The target is the exodeoxyribonuclease 7 small subunit from a Gammaproteobacteria bacterium.

Target sequence: MTSKKSVDLEKTLSDLEQIVEDLEDGQLSLEDAMKRFEEGVKLTRICQKTLKEAEQKVEILMKNSDDTVPFGTDEESEK

Starting minibinder: PSEAERRRLEELAREARRVAEEFGLRDEVEAIAEVAREAIEGGIGLAEVLIRLLRELIEIIRRAASQ

The two are predicted to dock like this:
Amino acid sequence: MTSKKSVDLEKTLSDLEQIVEDLEDGQLSLEDAMKRFEEGVKLTRICQKTLKEAEQKVEILMKNSDDTVPFGTDEESEK
Amino acid sequence: PSEAERRRLEELAREARRVAEEFGLRDEVEAIAEVAREAIEGGIGLAEVLIRLLRELIEIIRRAASQ
């Protein structure tokens, strides 16, 4: 019942959200935040490559485009 | 914000963009490029740039996980 790939992604998300909270509160130094960010990017690359191999990346690209509900042609963006 | 910090920030933005491109997430690629541009132009502080970059990375991970 457990998704191993989801666990890695959830950990990455948790780490990133924590860094964001600390930055917004001013608790984390800029240098520490940059270091945490770099770690998050590395984890994201590993996890996304694993998901990419598990999924059909070519067709998923078109699917993700369709998932974008707001084509933003009218008033979604201010331009 | 030191010169080393700005360089590191630019490097991090590129890495985030690369991740988005490898997944073909055009929306995230554009968002990351926008944040990097604002940082280079000096329109926002380095801390705020990091916050925006982190949020974009979170979006990328969420999309990948939901796929």
């Amino acid at each position: 019942m457990t998704s191993k790939k989801s666990v890695d992604l959830e950990k990455t998300l948790s780490d990133l959200e924590q860094i964001v909270e600390d930055l917004e509160d001013g608790q984390l130094s800029l240098e520490d935040a940059m270091k945490r960010f770099e770690e998050g990017v590395k984890l994201t690359r590993i996890c996304q490559k694993t998901l990419k191999e598990a999924e059909q990346k070519v067709e998923i690209l078109m699917k993700n485009s369709d998932d974008t509900v707001p084509f933003g042609t009218d008033e979604e963006s201010e331009k | 914000p030191s010169e080393a910090e700005r360089r590191r920030l630019e490097e991090l933005a590129r890495e985030a963009r690369r991740v988005a491109e490898e997944f073909g997430l055009r929306d995230e690629v554009e968002a990351i490029a926008e944040v990097a541009r604002e940082a280079i132009e000096g329109g926002i502080g380095l801390a705020e740039v990091l916050i925006r970059l982190l949020r974009e990375l979170i979006e990328i991970i969420r999309r990948a996980a939901s796929q």

All structures and effects described here come from computation, and none has been measured in the lab.

## Candidate 1: positions 53 and 62

L53S + R62G ranks worse than the starting design, which remains the parent. Binder L53 rests against target F37, while binder R62 lies on target L13 and forms a salt bridge with E17. The candidate cannot be placed reliably on the target. Serine gives up hydrophobic bulk, and glycine removes the charge and tends to loosen helices, so either could be responsible.

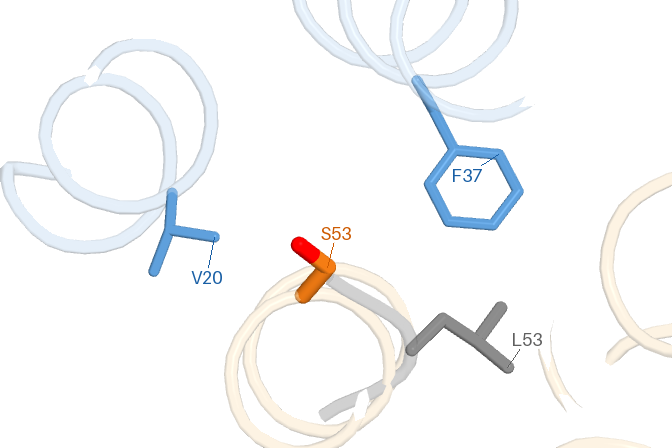
L53S beside target V20 and F37, with the old side chain gray, the new one orange and target residues blue. Only one of the repeated predictions is pictured each time, with dashes for its possible hydrogen bonds; the description keeps to bonds found in a majority of the models.

## Candidate 2: positions 50 and 60

Predicted affinity falls with L50K + I60T, and both are dropped. In the parent, L50 sits against target A33 and M34, whereas I60 has no consistent partner. No dependable binding mode emerges. A charge on that nonpolar patch is a plausible cause, though the changes are not separated.

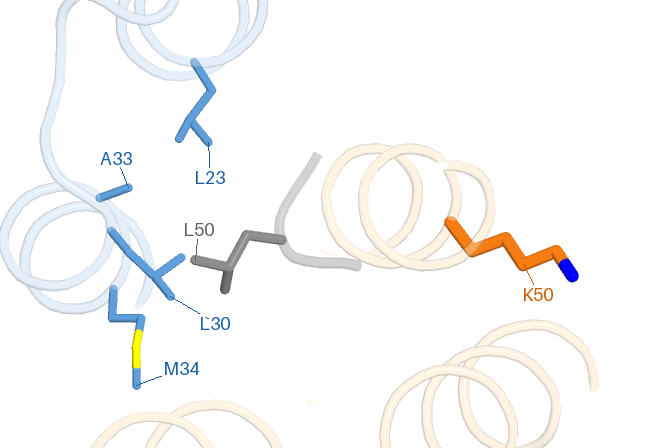
L50K overlaid on the parent's pose, with target L23, L30, A33 and M34.

## Candidate 3: positions 25 and 60

L25Q + I60A ranks better and becomes the parent. Neither binder position, 25 in a loop or 60 in helix 3, holds a lasting contact with the target before or after. Elsewhere, binder E5 loses target M34 and binder L57 loses target V41. The contacts do not explain the gain.

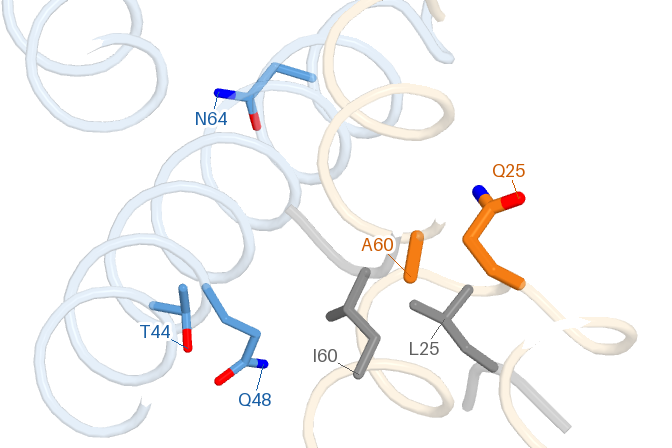
I60A and L25Q, shown with target T44, Q48 and N64.

## Candidate 4: position 61

I61K is predicted to bind far more weakly, so isoleucine stays. On helix 3 of the parent, I61 fits against target L13 and T44. With lysine, the arrangement of the complex becomes uncertain. The site probably needs a nonpolar side chain, since shielding a charge from water is costly without a partner to pair with.

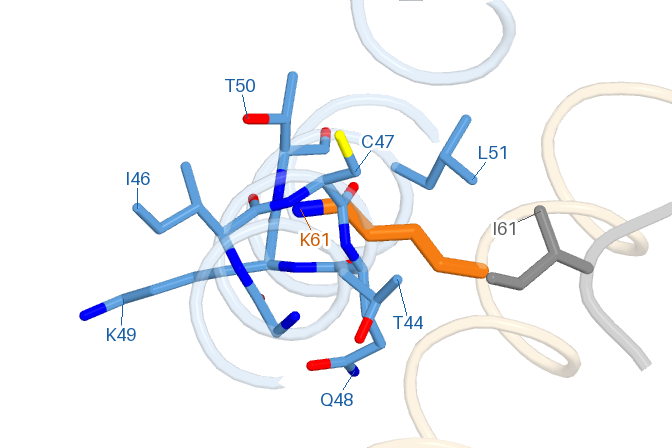
I61K superimposed on the parent's pose, alongside target residues T44 through L51.

## Candidate 5: position 50

With L50E alone, the modelled interaction gets weaker, and the parent is kept. Its L50 is surrounded by target L23, A33, M34 and F37, all nonpolar. The glutamate version has no reliable placement. This isolates position 50 and suggests that the patch wants a hydrophobic partner, in line with the earlier lysine candidate.

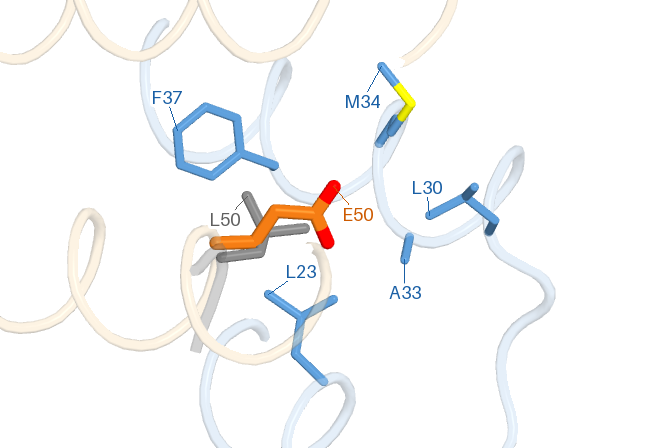
L50E among target L23, L30, A33, M34 and F37.

## Candidate 6: positions 12 and 16

L12V + A16E ranks far worse and is discarded. On binder helix 1, L12 leans on target F37 and E38, and A16 just grazes F37. The new complex is too uncertain to read contacts from. Valine shortens one side chain, while glutamate adds bulk and charge near an aromatic ring. The latter looks chemically harder to accommodate, but this pair alone cannot settle it.

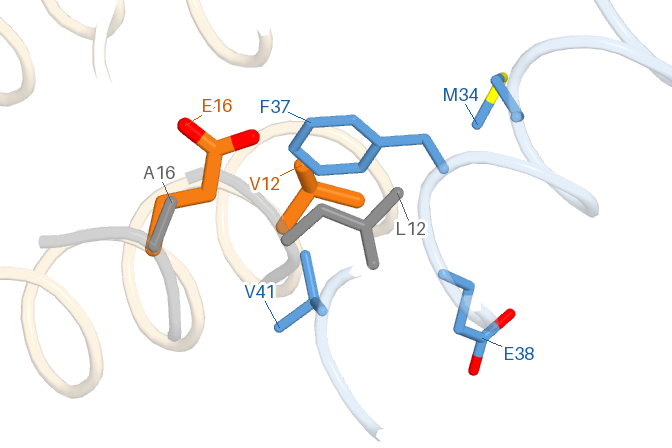
L12V and A16E placed on the parent's pose, with target M34, F37, E38 and V41.

## Candidate 7: positions 18 and 50

R18A + L50G is expected to reduce affinity and is not kept. Alanine removes a positive binder charge near target R45, which in principle relieves repulsion. Glycine at 50, however, only brushes target L23 and F37 and loses A33 and M34. That loss probably outweighs any relief, even though binder E5, L54 and L57 pick up target L30, G40 and T44, respectively.

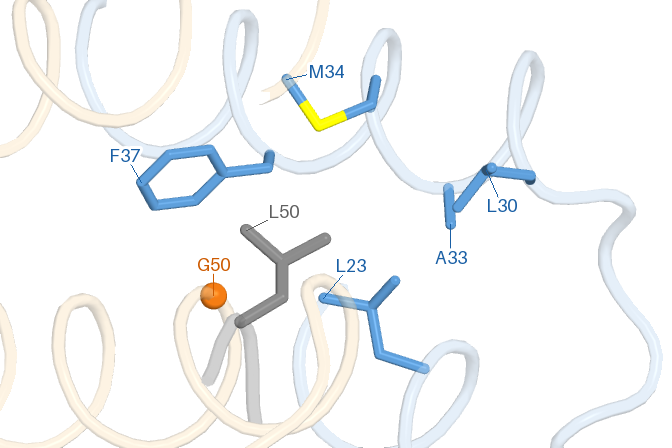
L50G facing target L23, L30, A33, M34 and F37.

## Candidate 8: positions 12 and 19

Predicted affinity rises with L12V + V19L, and both carry forward. Binder V12 keeps target F37 but gives up E38. Binder L19 retains target T44 and R45 and also reaches V41. Elsewhere, binder F23, L46 and L54 gain target C47, M34 and G40, respectively, while binder I58 loses target L13.

Leucine's longer reach may drive the gain, although it is not tested alone. Finding L12V in an improved design also points to A16E as the likelier problem in candidate 6.

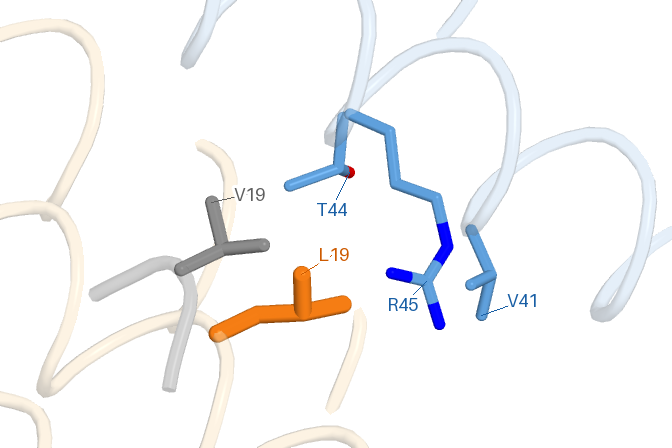
V19L next to target V41, T44 and R45.

## Candidate 9: positions 8, 22, 47 and 54

R8Q + E22Q + A47V + L54Q is predicted to bind more tightly and takes over as parent. The glutamines keep their predecessors' target partners: M34 for Q8, Q48 for Q22, and V20, F37 and G40 for Q54. Binder V47 makes glancing contact with target L23, L30 and A33, where alanine had nothing steady. It may help cover that hydrophobic patch, but no single change can take the credit.

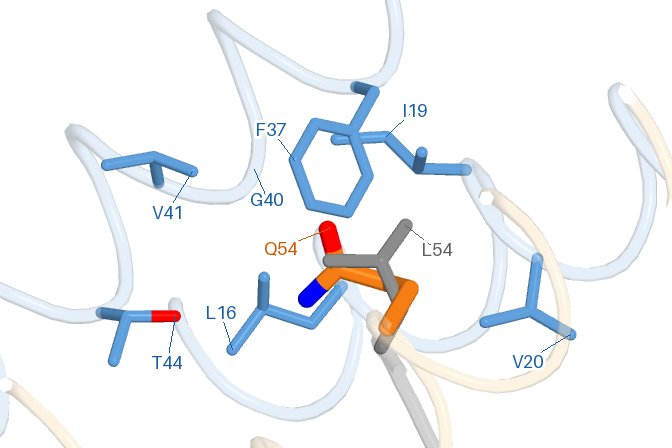
L54Q with target L16, I19, V20, F37, G40, V41 and T44.

## Candidate 10: position 55

R55K ranks about the same, so the parent keeps arginine. Either binder residue lies against target V20 and forms a salt bridge with E24. A long side chain with a positive tip seems to be enough here.

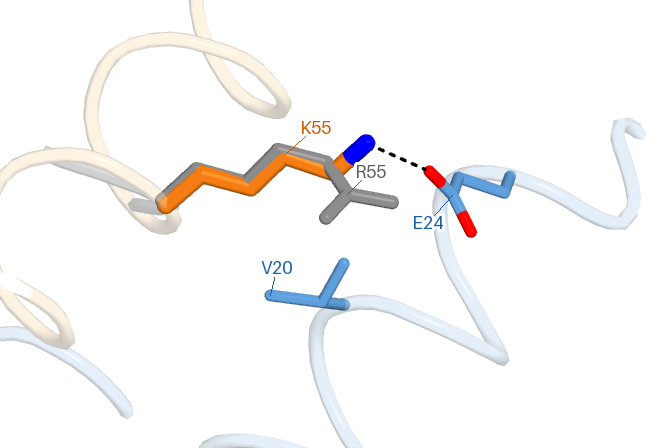
R55K beside target V20 and E24.

## Candidate 11: positions 5 and 58

The modelled interaction gets weaker with E5W + I58N, and neither is retained. Tryptophan extends binder position 5 from target L30 to E31 and M34 as well. Binder N58 still touches target L16 and hydrogen-bonds to its backbone, but loses isoleucine's contact with E17. The hydrogen bond may not repay the cost of putting a polar group against leucine, though the tryptophan could also be at fault. Added contacts do not guarantee a better design.

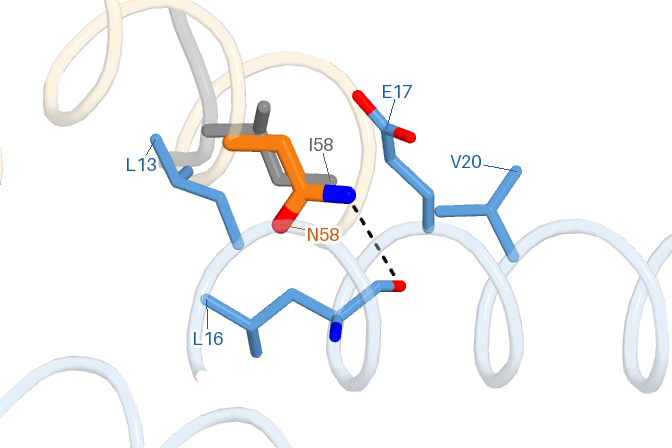
I58N near target L13, L16, E17 and V20.

## Candidate 12: positions 14 and 22

R14H + Q22L is expected to enhance affinity, making it the new parent. Binder position 14 has no regular target partner with either residue. L22 lies against target Q48 as glutamine did, while binder L19 regains a fluctuating contact with target V41 and binder Q8 loses target M34. Leucine may suit the aliphatic part of Q48 and favor the binder's helix, but its effect is not isolated.

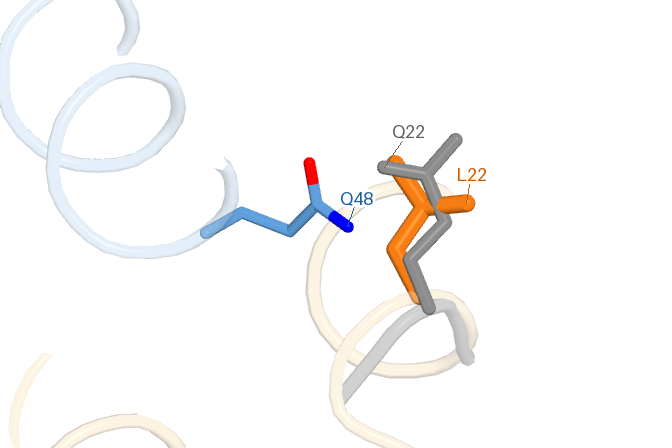
Q22L against target Q48.

## Candidate 13: position 66

S66A leaves predicted affinity essentially unchanged and is not adopted. This position is near the binder's C-terminus, and neither serine nor alanine engages the target consistently, which fits a neutral result.

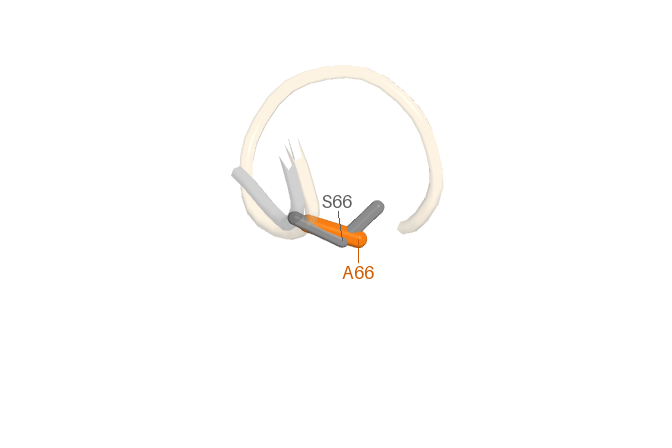
S66A, with no target residue near enough to draw.

## Candidate 14: position 23

F23L ranks better and is carried forward. The binder's phenylalanine on helix 1 spans target T44, C47, Q48 and L51, whereas leucine keeps only Q48. A salt bridge between binder E15 and target R45 also disappears. The gain belongs to this change, yet the contacts do not account for it. Perhaps the smaller side chain lets the helices settle together more comfortably.

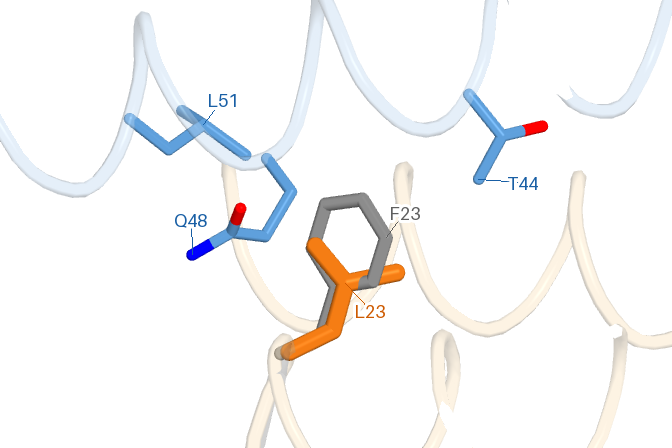
F23L with the old binder overlaid on the new pose, beside target T44, Q48 and L51.

## Candidate 15: positions 54 and 57

With Q54L + L57N, predicted affinity falls sharply, and the parent stands. Its Q54 contacts target V20, F37 and G40, and its L57 rests on target T44. The candidate yields no trustworthy complex. Earlier parents carry leucine at 54, so suspicion falls on the polar asparagine at 57.

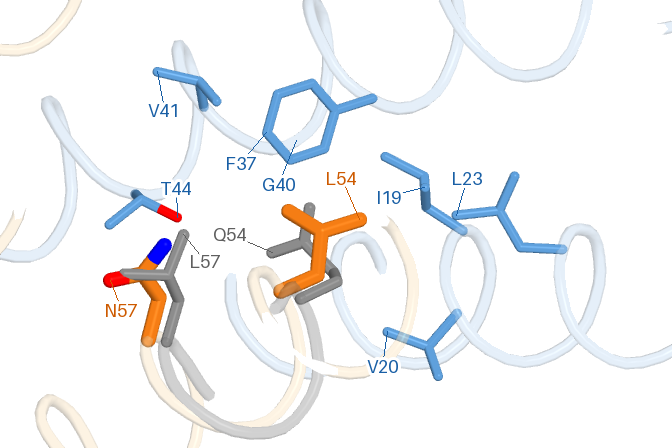
Q54L and L57N with target I19, V20, L23, F37, G40, V41 and T44.

## Candidate 16: position 54

Q54L by itself ranks about level with the parent, so glutamine stays. Both side chains meet target V20, F37 and G40. This implicates L57N in the preceding drop and suggests that L54Q was not the main source of the gain in candidate 9.

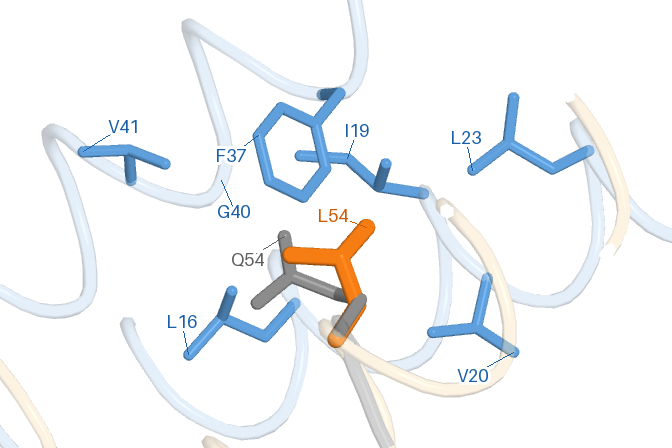
Q54L with the old binder overlaid on the new pose, among target L16, I19, V20, L23, F37, G40 and V41.

## Candidate 17: position 21

E21L makes no appreciable difference to the modelled interaction and is left out. Neither residue at binder position 21 keeps in contact with the target. The salt bridge from binder E15 to target R45 returns without evident benefit, so that pairing probably matters little.

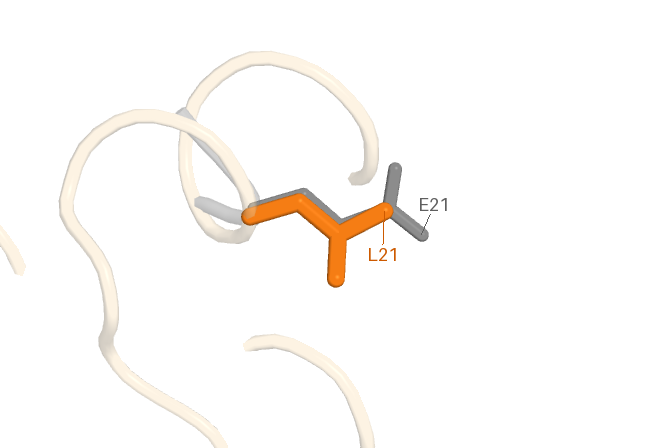
E21L, with no target residue within drawing distance.

## The resulting design and what the predictions favor

Candidate 14 is the best overall and is predicted to bind far more tightly than the start. Relative to that design, it carries R8Q + L12V + R14H + V19L + E22L + F23L + L25Q + A47V + L54Q + I60A.

Final sequence: PSEAERRQLEEVAHEARRLAELLGQRDEVEAIAEVAREAIEGGIGLVEVLIRLQRELIEAIRRAASQ

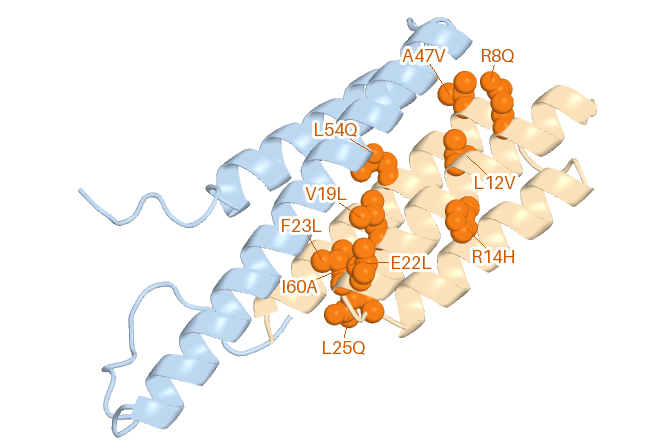
The final complex, with the target pale blue, the binder pale orange and side chains that differ from the start as orange spheres.

The predictions favor a largely hydrophobic face, built from binder helices 1 and 3, laid against the target's helices. On helix 3, the best-supported needs are nonpolar side chains at L50 (against target A33, M34 and F37), L57 (target T44) and I61 (target L13, T44 and C47). Binder L53, on target F37, and I58, on target L16 and E17, also look worth keeping, though each is changed only in a pair. Binder L46 and I51 extend this face but are untested. Position 54 accepts glutamine or leucine. Positive residues at binder 55 and 62 pair with target E24 and E17, and lysine serves as well as arginine at 55.

On helix 1, the favored side chains are aliphatic: V12 against target M34 and F37, L19 against target V41, T44 and R45, and L22 and L23 against target Q48. Among these, only the preference for leucine over phenylalanine at 23 is shown in isolation.

The predictions argue against charge at binder positions 50 and 61, and probably against glutamate at 16, glycine at 50 and asparagine at 57. Small polar residues at 53 or 58 and glycine at 62 are also suspect. Single changes away from the interface, at 21 and 66, bring no predicted benefit.